Designing a nanobody against a Bacteroidia antioxidant-domain protein

The target is an alkyl hydroperoxide reductase subunit C/thiol-specific antioxidant domain-containing protein from Bacteroidia. All structures and binding changes here are computed predictions, not experimental observations.

Target: MRTLFLILFLLITFAGSAQKPAETIPEFTFYKLDNTPFTNKNLPAGKQLFFVFFDVSCDHCHHTIKALSTHINEFEGISIYLITMDKKELLNRFFNEYGKNLVTKRNVLILQDLKNLFIKQFGPRKYPSVFLYSSSKKLIRYSDEDEHLEKFLKIVNGTDN

Starting nanobody: QVQLVESGGGLVQAGGSLRLSCAASGSIFVIFFMGWYRQAPGKQRDFLAVIDINGDTEYADSVKGRFTISRDNAKNTAYLQMNSLKVEDTAVYYCAAGLLTPDYFDYWGQGTQVTVSS

Modelled complex:
Amino acid sequence: MRTLFLILFLLITFAGSAQKPAETIPEFTFYKLDNTPFTNKNLPAGKQLFFVFFDVSCDHCHHTIKALSTHINEFEGISIYLITMDKKELLNRFFNEYGKNLVTKRNVLILQDLKNLFIKQFGPRKYPSVFLYSSSKKLIRYSDEDEHLEKFLKIVNGTDN
Amino acid sequence: QVQLVESGGGLVQAGGSLRLSCAASGSIFVIFFMGWYRQAPGKQRDFLAVIDINGDTEYADSVKGRFTISRDNAKNTAYLQMNSLKVEDTAVYYCAAGLLTPDYFDYWGQGTQVTVSS
Repeated sequence: MRTLFLILFLLITFAGSAQKPAETIPEFTFYKLDNTPFTNKNLPAGKQLFFVFFDVSCDHCHHTIKALSTHINEFEGISIYLITMDKKELLNRFFNEYGKNLVTKRNVLILQDLKNLFIKQFGPRKYPSVFLYSSSKKLIRYSDEDEHLEKFLKIVNGTDN
Repeated sequence: QVQLVESGGGLVQAGGSLRLSCAASGSIFVIFFMGWYRQAPGKQRDFLAVIDINGDTEYADSVKGRFTISRDNAKNTAYLQMNSLKVEDTAVYYCAAGLLTPDYFDYWGQGTQVTVSS
């Protein structure tokens, strides 16, 4: 009985530790570039919420951020959060190169995961990871593949489910 | 790209202790998970321990209480303290690094031999 229970517990623990994208926005604390906290209380009401988890060294992240920058005016109706564990010193060059107009948009916010909690809270599987949440904070779509932002644009604009 | 280099392996008597180190270099990726595995001749590679960037750990039951994983984030280095070593701990010990998940590791070291004599 103890040995069977230990074996079952180990199997459940390893299976339960497999990361799955968070079905609802978890409780979080991230930080704006001025070091002020940004939490669930700061999320706007009545908007879809688009979370992008990236690393400055990731080539696919460069492509995703550049594509988002190119199409940013097509995302006007939603709030966009660009989240990284990278230090601020790397972000300036990164956004100047790949996200030229993103940092000036009122619906885009760069957030640092200073406590290294995003991975366990949201469950991204690869860089980059993109999460679209509804205004009720439920996951509409997750992607960690080379899928283009066009599928997200169709969902945001109500032209594709 | 991330390169992992293990050190600290060697010959030790049963009941003794050994500390392995694994230094990660190359890329500026944030390495969220670092882990240790081992492989004895003719056997599968076995999980031993994993540590995340916040210091949270998990151990295989076979080594719990004898082995301790730790890391120094400033040096991008993980350590495995192995106490009360047994002959059956003889194996090649591998360091592993994962960017986002402990379910598969993105990078592996070349391994270091640990031999426990009776």

Numbering runs sequentially along each chain, not by an antibody scheme. In the binder's CDR1, Phe29 lies against target Asp55, Ser57 and Cys58, while Val30 and Phe32 meet target Met85. In CDR2, Asp52 and Asp56 form salt bridges to target Lys120. In CDR3, Leu100 rests among target Phe53, Ile119 and Arg125 to Tyr127. This design is the first running best, and substitutions are always in the binder.

1. Problem: L100G removes the CDR3 side chain contacting target Phe53, Ile119, Arg125, Lys126 and Tyr127. What follows? Solution: The design underperforms badly in silico and has no reliable binding mode. Glycine probably leaves this largely nonpolar patch unfilled and loosens the loop.

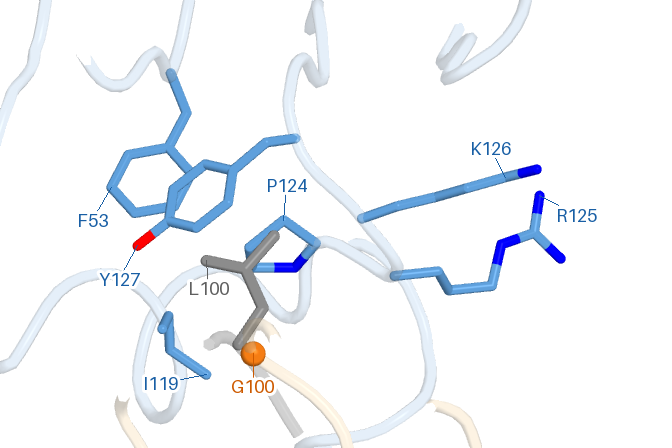
L100G near target Phe53, Ile119 and Tyr127, with the old side chain gray, the new one orange and target residues blue. In every panel, a dashed line is a polar contact in that particular model; some don't hold up in repeat predictions, and the text doesn't count them.

2. Problem: S27I+I28S swaps two CDR1 residues that graze target Ser57, with Ile28 also brushing target Leu90. How does it fare? Solution: The swap is computed to be strongly unfavorable, and the nanobody cannot be placed with confidence. Such light contacts do not explain the loss.

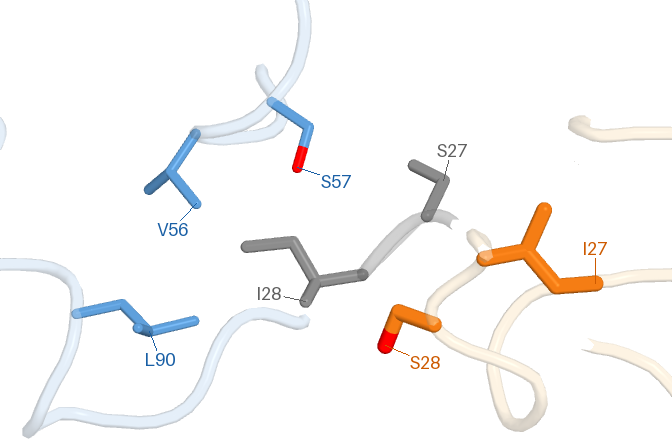
S27I+I28S, overlaid on the earlier pose, near target Ser57 and Leu90.

3. Problem: F32D+D56E replaces a CDR1 ring touching target Met85, Asn116, Ile119 and Lys120, and lengthens a CDR2 acid paired with Lys120. What is predicted? Solution: It underperforms by a wide margin, with no dependable pose. A charge beside methionine and isoleucine is a plausible cause, though neither substitution is isolated.

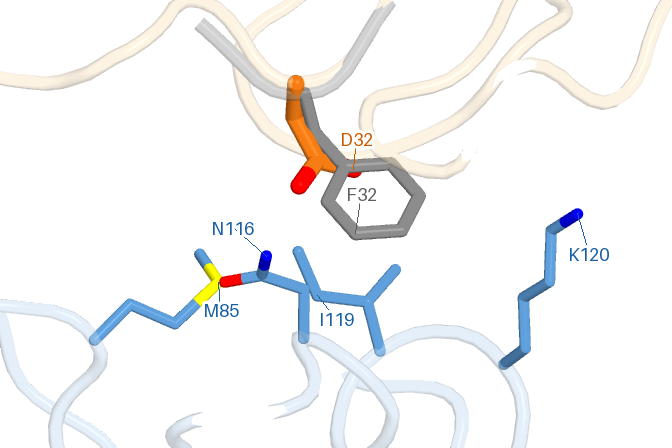
F32D, overlaid on the earlier pose, near target Met85, Asn116 and Ile119.

4. Problem: In CDR2, Asp52 pairs with target Lys120 and Ile53 leans on target Asn116. What does D52K+I53H do? Solution: The computed effect is highly unfavorable, and no clear pose emerges. The new lysine may repel Lys120, although the histidine could also contribute.

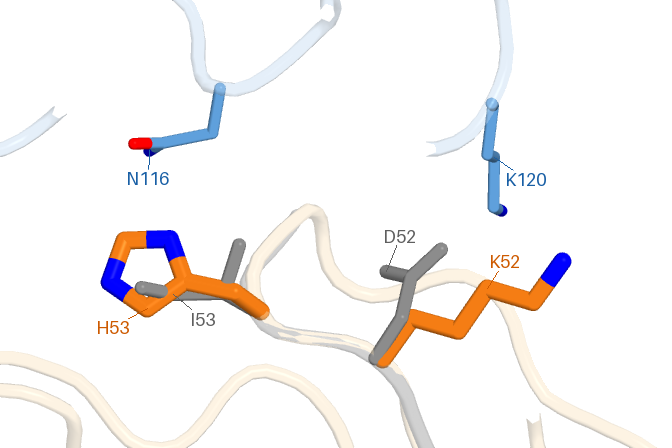
D52K+I53H, overlaid on the earlier pose, near target Asn116 and Lys120.

5. Problem: D56F puts an aromatic ring in place of the other CDR2 partner of target Lys120. How does it compare? Solution: It greatly underperforms in silico, leaving the placement uncertain. Phenylalanine cannot form the salt bridge, which likely helps hold CDR2 in position.

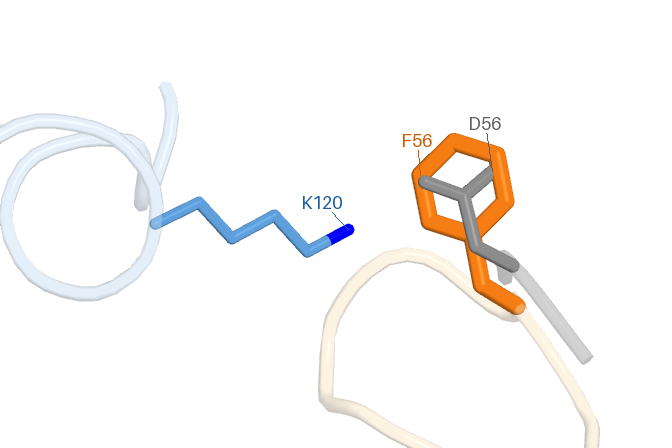
D56F beside target Lys120.

6. Problem: L100V+T101S shortens the CDR3 leucine near target Ile119 and Tyr127 and trims the threonine hydrogen-bonded to target Gln19. What happens? Solution: The design outperforms in silico and becomes the running best. The pose shifts, and Val100 trades target Phe53 for Pro124 while keeping its other neighbors. Ser101 only skims Gln19 and target Arg125, but binder Pro102 now rests on Gln19. The smaller pair may seat the loop better.

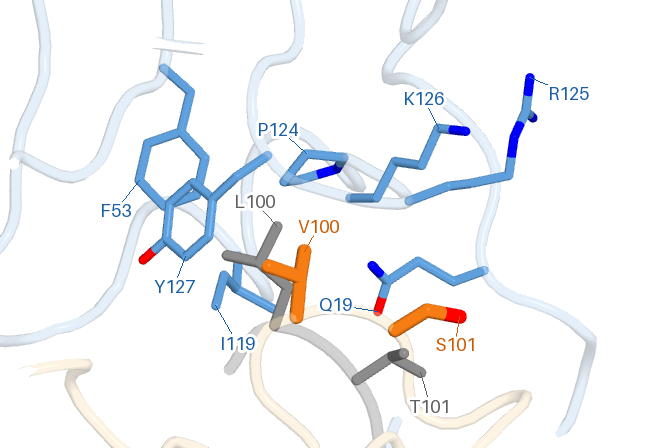
L100V+T101S near target Gln19, Ile119, Pro124 and Tyr127.

7. Problem: V100G+Y104G strips two CDR3 side chains, one contacting target Ile119 and Pro124 to Tyr127, the other lacking a consistent partner. What is the result? Solution: This is computed to be very unfavorable, with no trustworthy pose. As in design 1, glycine at 100 probably costs packing, and a second glycine may add flexibility.

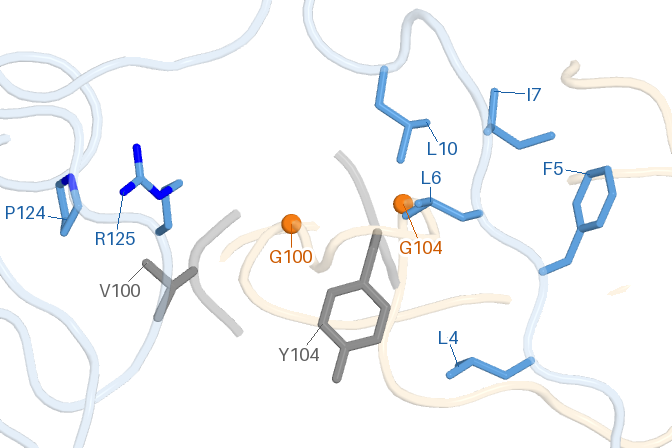
V100G+Y104G, overlaid on the earlier pose, near target Leu10, Pro124 and Arg125.

8. Problem: Y104D alone makes an acid of that CDR3 tyrosine, which has no persistent target contact. Does it matter? Solution: The design underperforms severely in silico and finds no convincing pose. Contacts offer no explanation, but the ring might support the loop's shape.

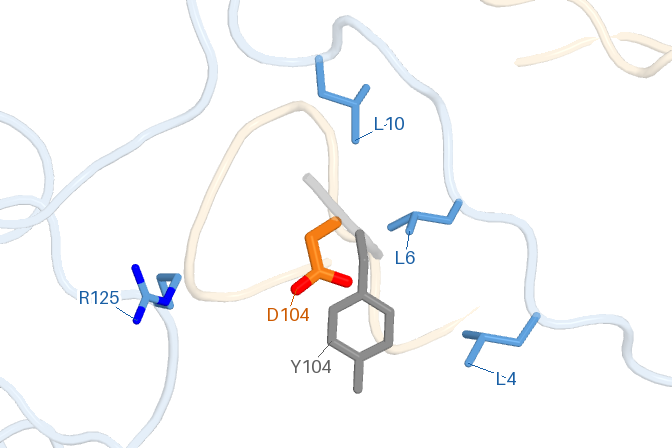
Y104D, overlaid on the earlier pose, near target Leu6, Leu10 and Arg125.

9. Problem: Asn54 in CDR2 hydrogen-bonds to the target Asn116 backbone, and Pro102 in CDR3 touches target Gln19. How does N54H+P102F fare? Solution: It is computed to be markedly unfavorable, and its placement is unresolved. Histidine may disrupt the bond, or losing proline may reshape CDR3.

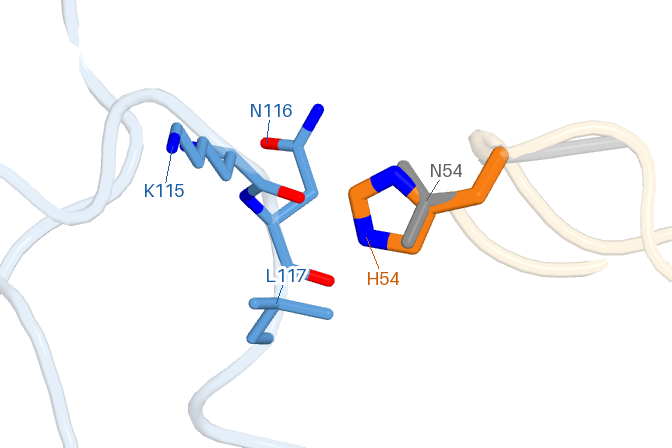
N54H, overlaid on the earlier pose, near target Lys115, Asn116 and Leu117.

10. Problem: F32H+D52N alters the CDR1 ring against target Met85, Asn116 and Ile119, and neutralizes a CDR2 partner of target Lys120. What follows? Solution: It underperforms the running best in silico. In a shifted pose, His32 keeps only Ile119 and Asn52 has no lasting contact. Reduced packing and the missing salt bridge could both be responsible.

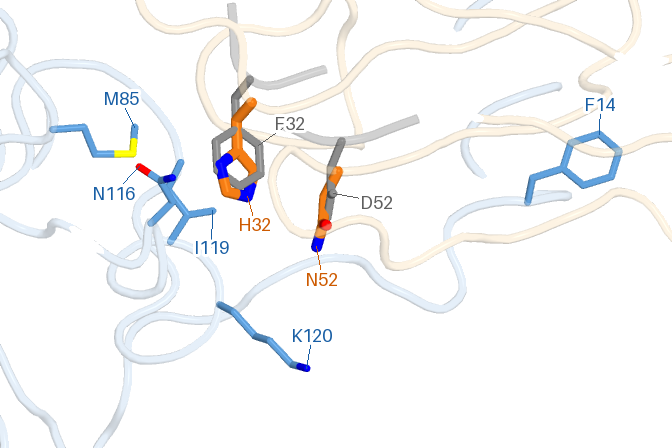
F32H+D52N near target Met85, Asn116, Ile119 and Lys120.

11. Problem: F32Y adds a hydroxyl to the same ring, which touches target Met85, Asn116 and Ile119. What is predicted? Solution: The substitution is computed to be favorable and joins the running best. The pose adjusts, with Tyr32 retaining those contacts and hydrogen-bonding to the Asn116 backbone. Tyrosine seems to supply a polar anchor while preserving the packing that aspartate and histidine likely sacrifice.

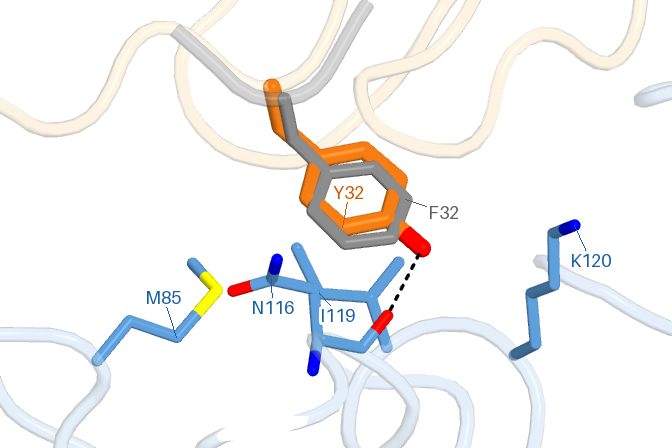
F32Y near target Met85, Asn116 and Ile119.

12. Problem: Ile28 in CDR1 now rests on target Leu90, and Thr57 in CDR2 grazes target Phe14. What does I28T+T57A do? Solution: In silico, it underperforms. Thr28 gains hydrogen bonds to target Ser57, but the pose moves, Ala57 has no regular partner, and binder Phe33 and Pro102 leave Phe14. The new bonds apparently fail to repay the lost packing.

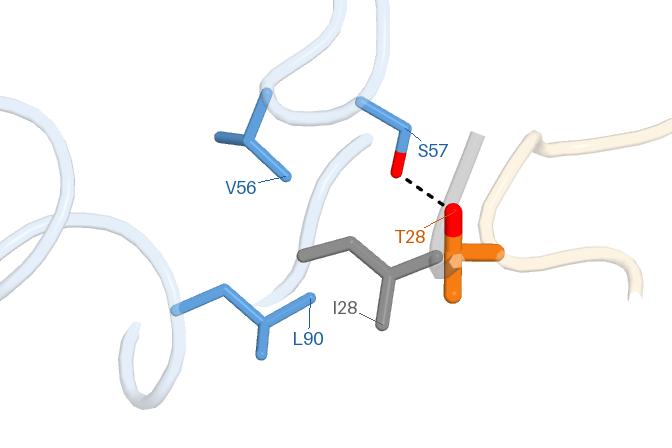
I28T near target Val56, Ser57 and Leu90.

13. Problem: F29T+F105A replaces a CDR1 ring against target Asp55, Ser57 and Cys58, and a CDR3 ring with no stable target contact. How does it compare? Solution: This design outperforms in silico and takes over as the running best. Thr29 touches and hydrogen-bonds to Asp55, and Ala105 stays uninvolved, while binder Tyr104 gains a hydrogen bond to the target Arg125 backbone. A hydroxyl plausibly suits the acid better than a ring does, but either substitution could drive the gain.

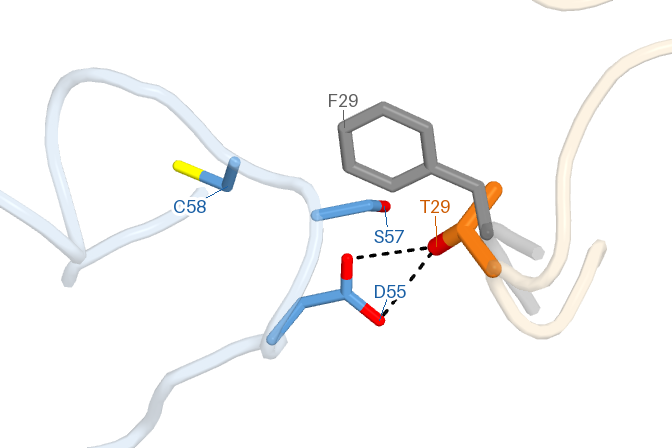
F29T near target Asp55, Ser57 and Cys58.

14. Problem: V30R+V100L enlarges the CDR1 valine on target Met85 and the CDR3 valine, now touching target Phe53, Ile119 and Pro124 to Tyr127. What happens? Solution: The pair is computed to be strongly unfavorable. Arg30 leaves Met85 and merely brushes target Asp55 and Tyr127, while Leu100 loses Phe53. Binder Asn54 gains hydrogen bonds, but those gains come with losses: binder Thr29's bond to Asp55, Ile28's contact with target Leu90 and Ser101's with target Arg125. Arginine's broad tip may displace CDR1.

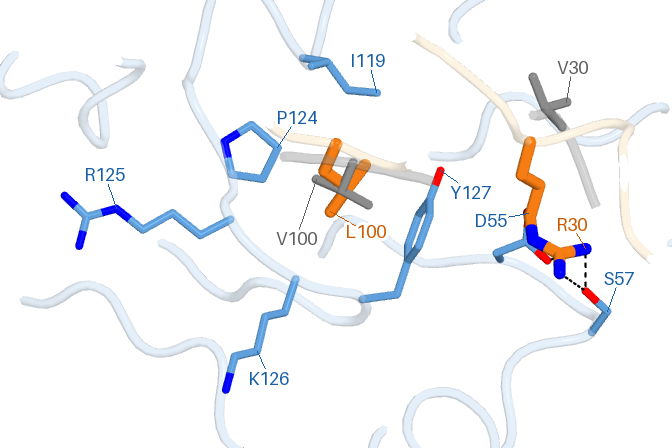
V30R+V100L near target Asp55, Ile119 and Tyr127.

15. Problem: I28T+V100L makes the same CDR3 substitution and alters the CDR1 isoleucine contacting target Ser57 and Leu90. What is the result? Solution: It underperforms in silico. Thr28 keeps only Leu90, and Leu100 gains a backbone hydrogen bond to target Gln19 but loses target Ile119. Binder Val50 leaves target Phe14, and Ser101 again leaves target Arg125, suggesting that leucine nudges CDR3 out of place.

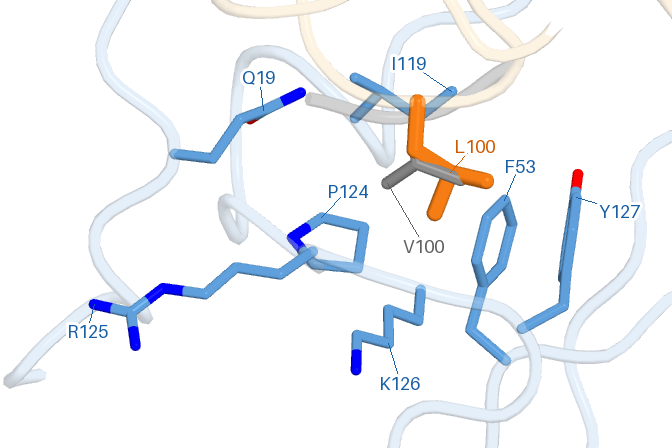
V100L near target Gln19, Phe53, Ile119 and Arg125.

16. Problem: I28S+V30K shrinks the CDR1 residue on target Ser57 and Leu90 and lengthens the one on target Met85. How does it fare? Solution: It is computed to be favorable and becomes the running best. Ser28 only skims Ser57, while Lys30 lies along Met85 and hydrogen-bonds to its backbone. As the pose shifts, binder Thr29 reaches target Tyr127 and Asn54 adds hydrogen bonds to target Lys115 and Asn116, though Phe33 leaves target Phe14 and Val100 leaves target Phe53. Lysine's slender chain may fit where arginine did not, but its contribution is not isolated.

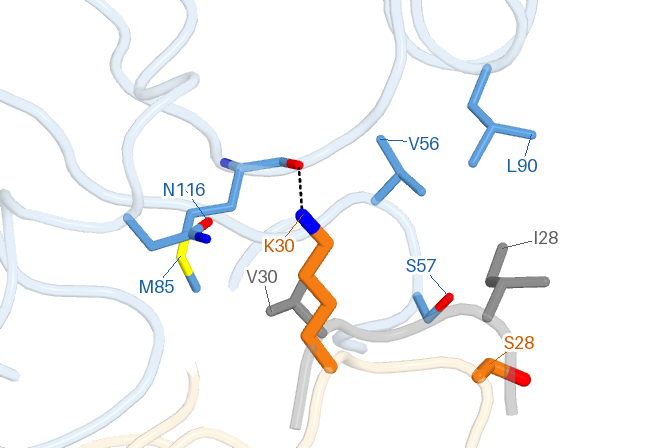
I28S+V30K near target Ser57, Met85 and Leu90.

The best design overall carries I28S+F29T+V30K+F32Y+L100V+T101S+F105A. It far outperforms the start in silico, with a confidently predicted interface.

Final nanobody: QVQLVESGGGLVQAGGSLRLSCAASGSSTKIYFMGWYRQAPGKQRDFLAVIDINGDTEYADSVKGRFTISRDNAKNTAYLQMNSLKVEDTAVYYCAAGLVSPDYADYWGQGTQVTVSS

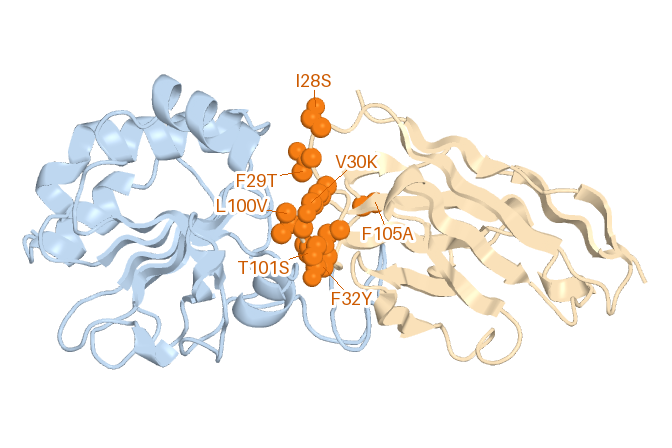
The final complex, with the target pale blue, the binder pale orange and side chains that differ from the start as orange spheres.

In CDR1, the predictions favor side chains that both pack and hydrogen-bond: Thr29 at target Asp55, Lys30 at target Met85, and Tyr32 across target Met85, Asn116 and Ile119. In CDR2, they favor keeping Asp52 and Asp56 beside target Lys120, and Asn54 at the target's Lys115 and Asn116 backbone. In CDR3, they favor compact, nonpolar Val100 against target Ile119 and Pro124 to Tyr127, with Tyr104 retained near target Arg125. Binder Pro102 and Asp103 meet target Gln19, and Phe47 and Val50 cover target Leu11 and Ile12, though none is tested alone.

The clearest things to avoid are glycine at binder position 100, phenylalanine at 56 and aspartate at 104. On evidence from paired substitutions only, the predictions also disfavor removing the acid at 52, aspartate or histidine at 32, arginine at 30, threonine at 28 and a return to leucine at 100.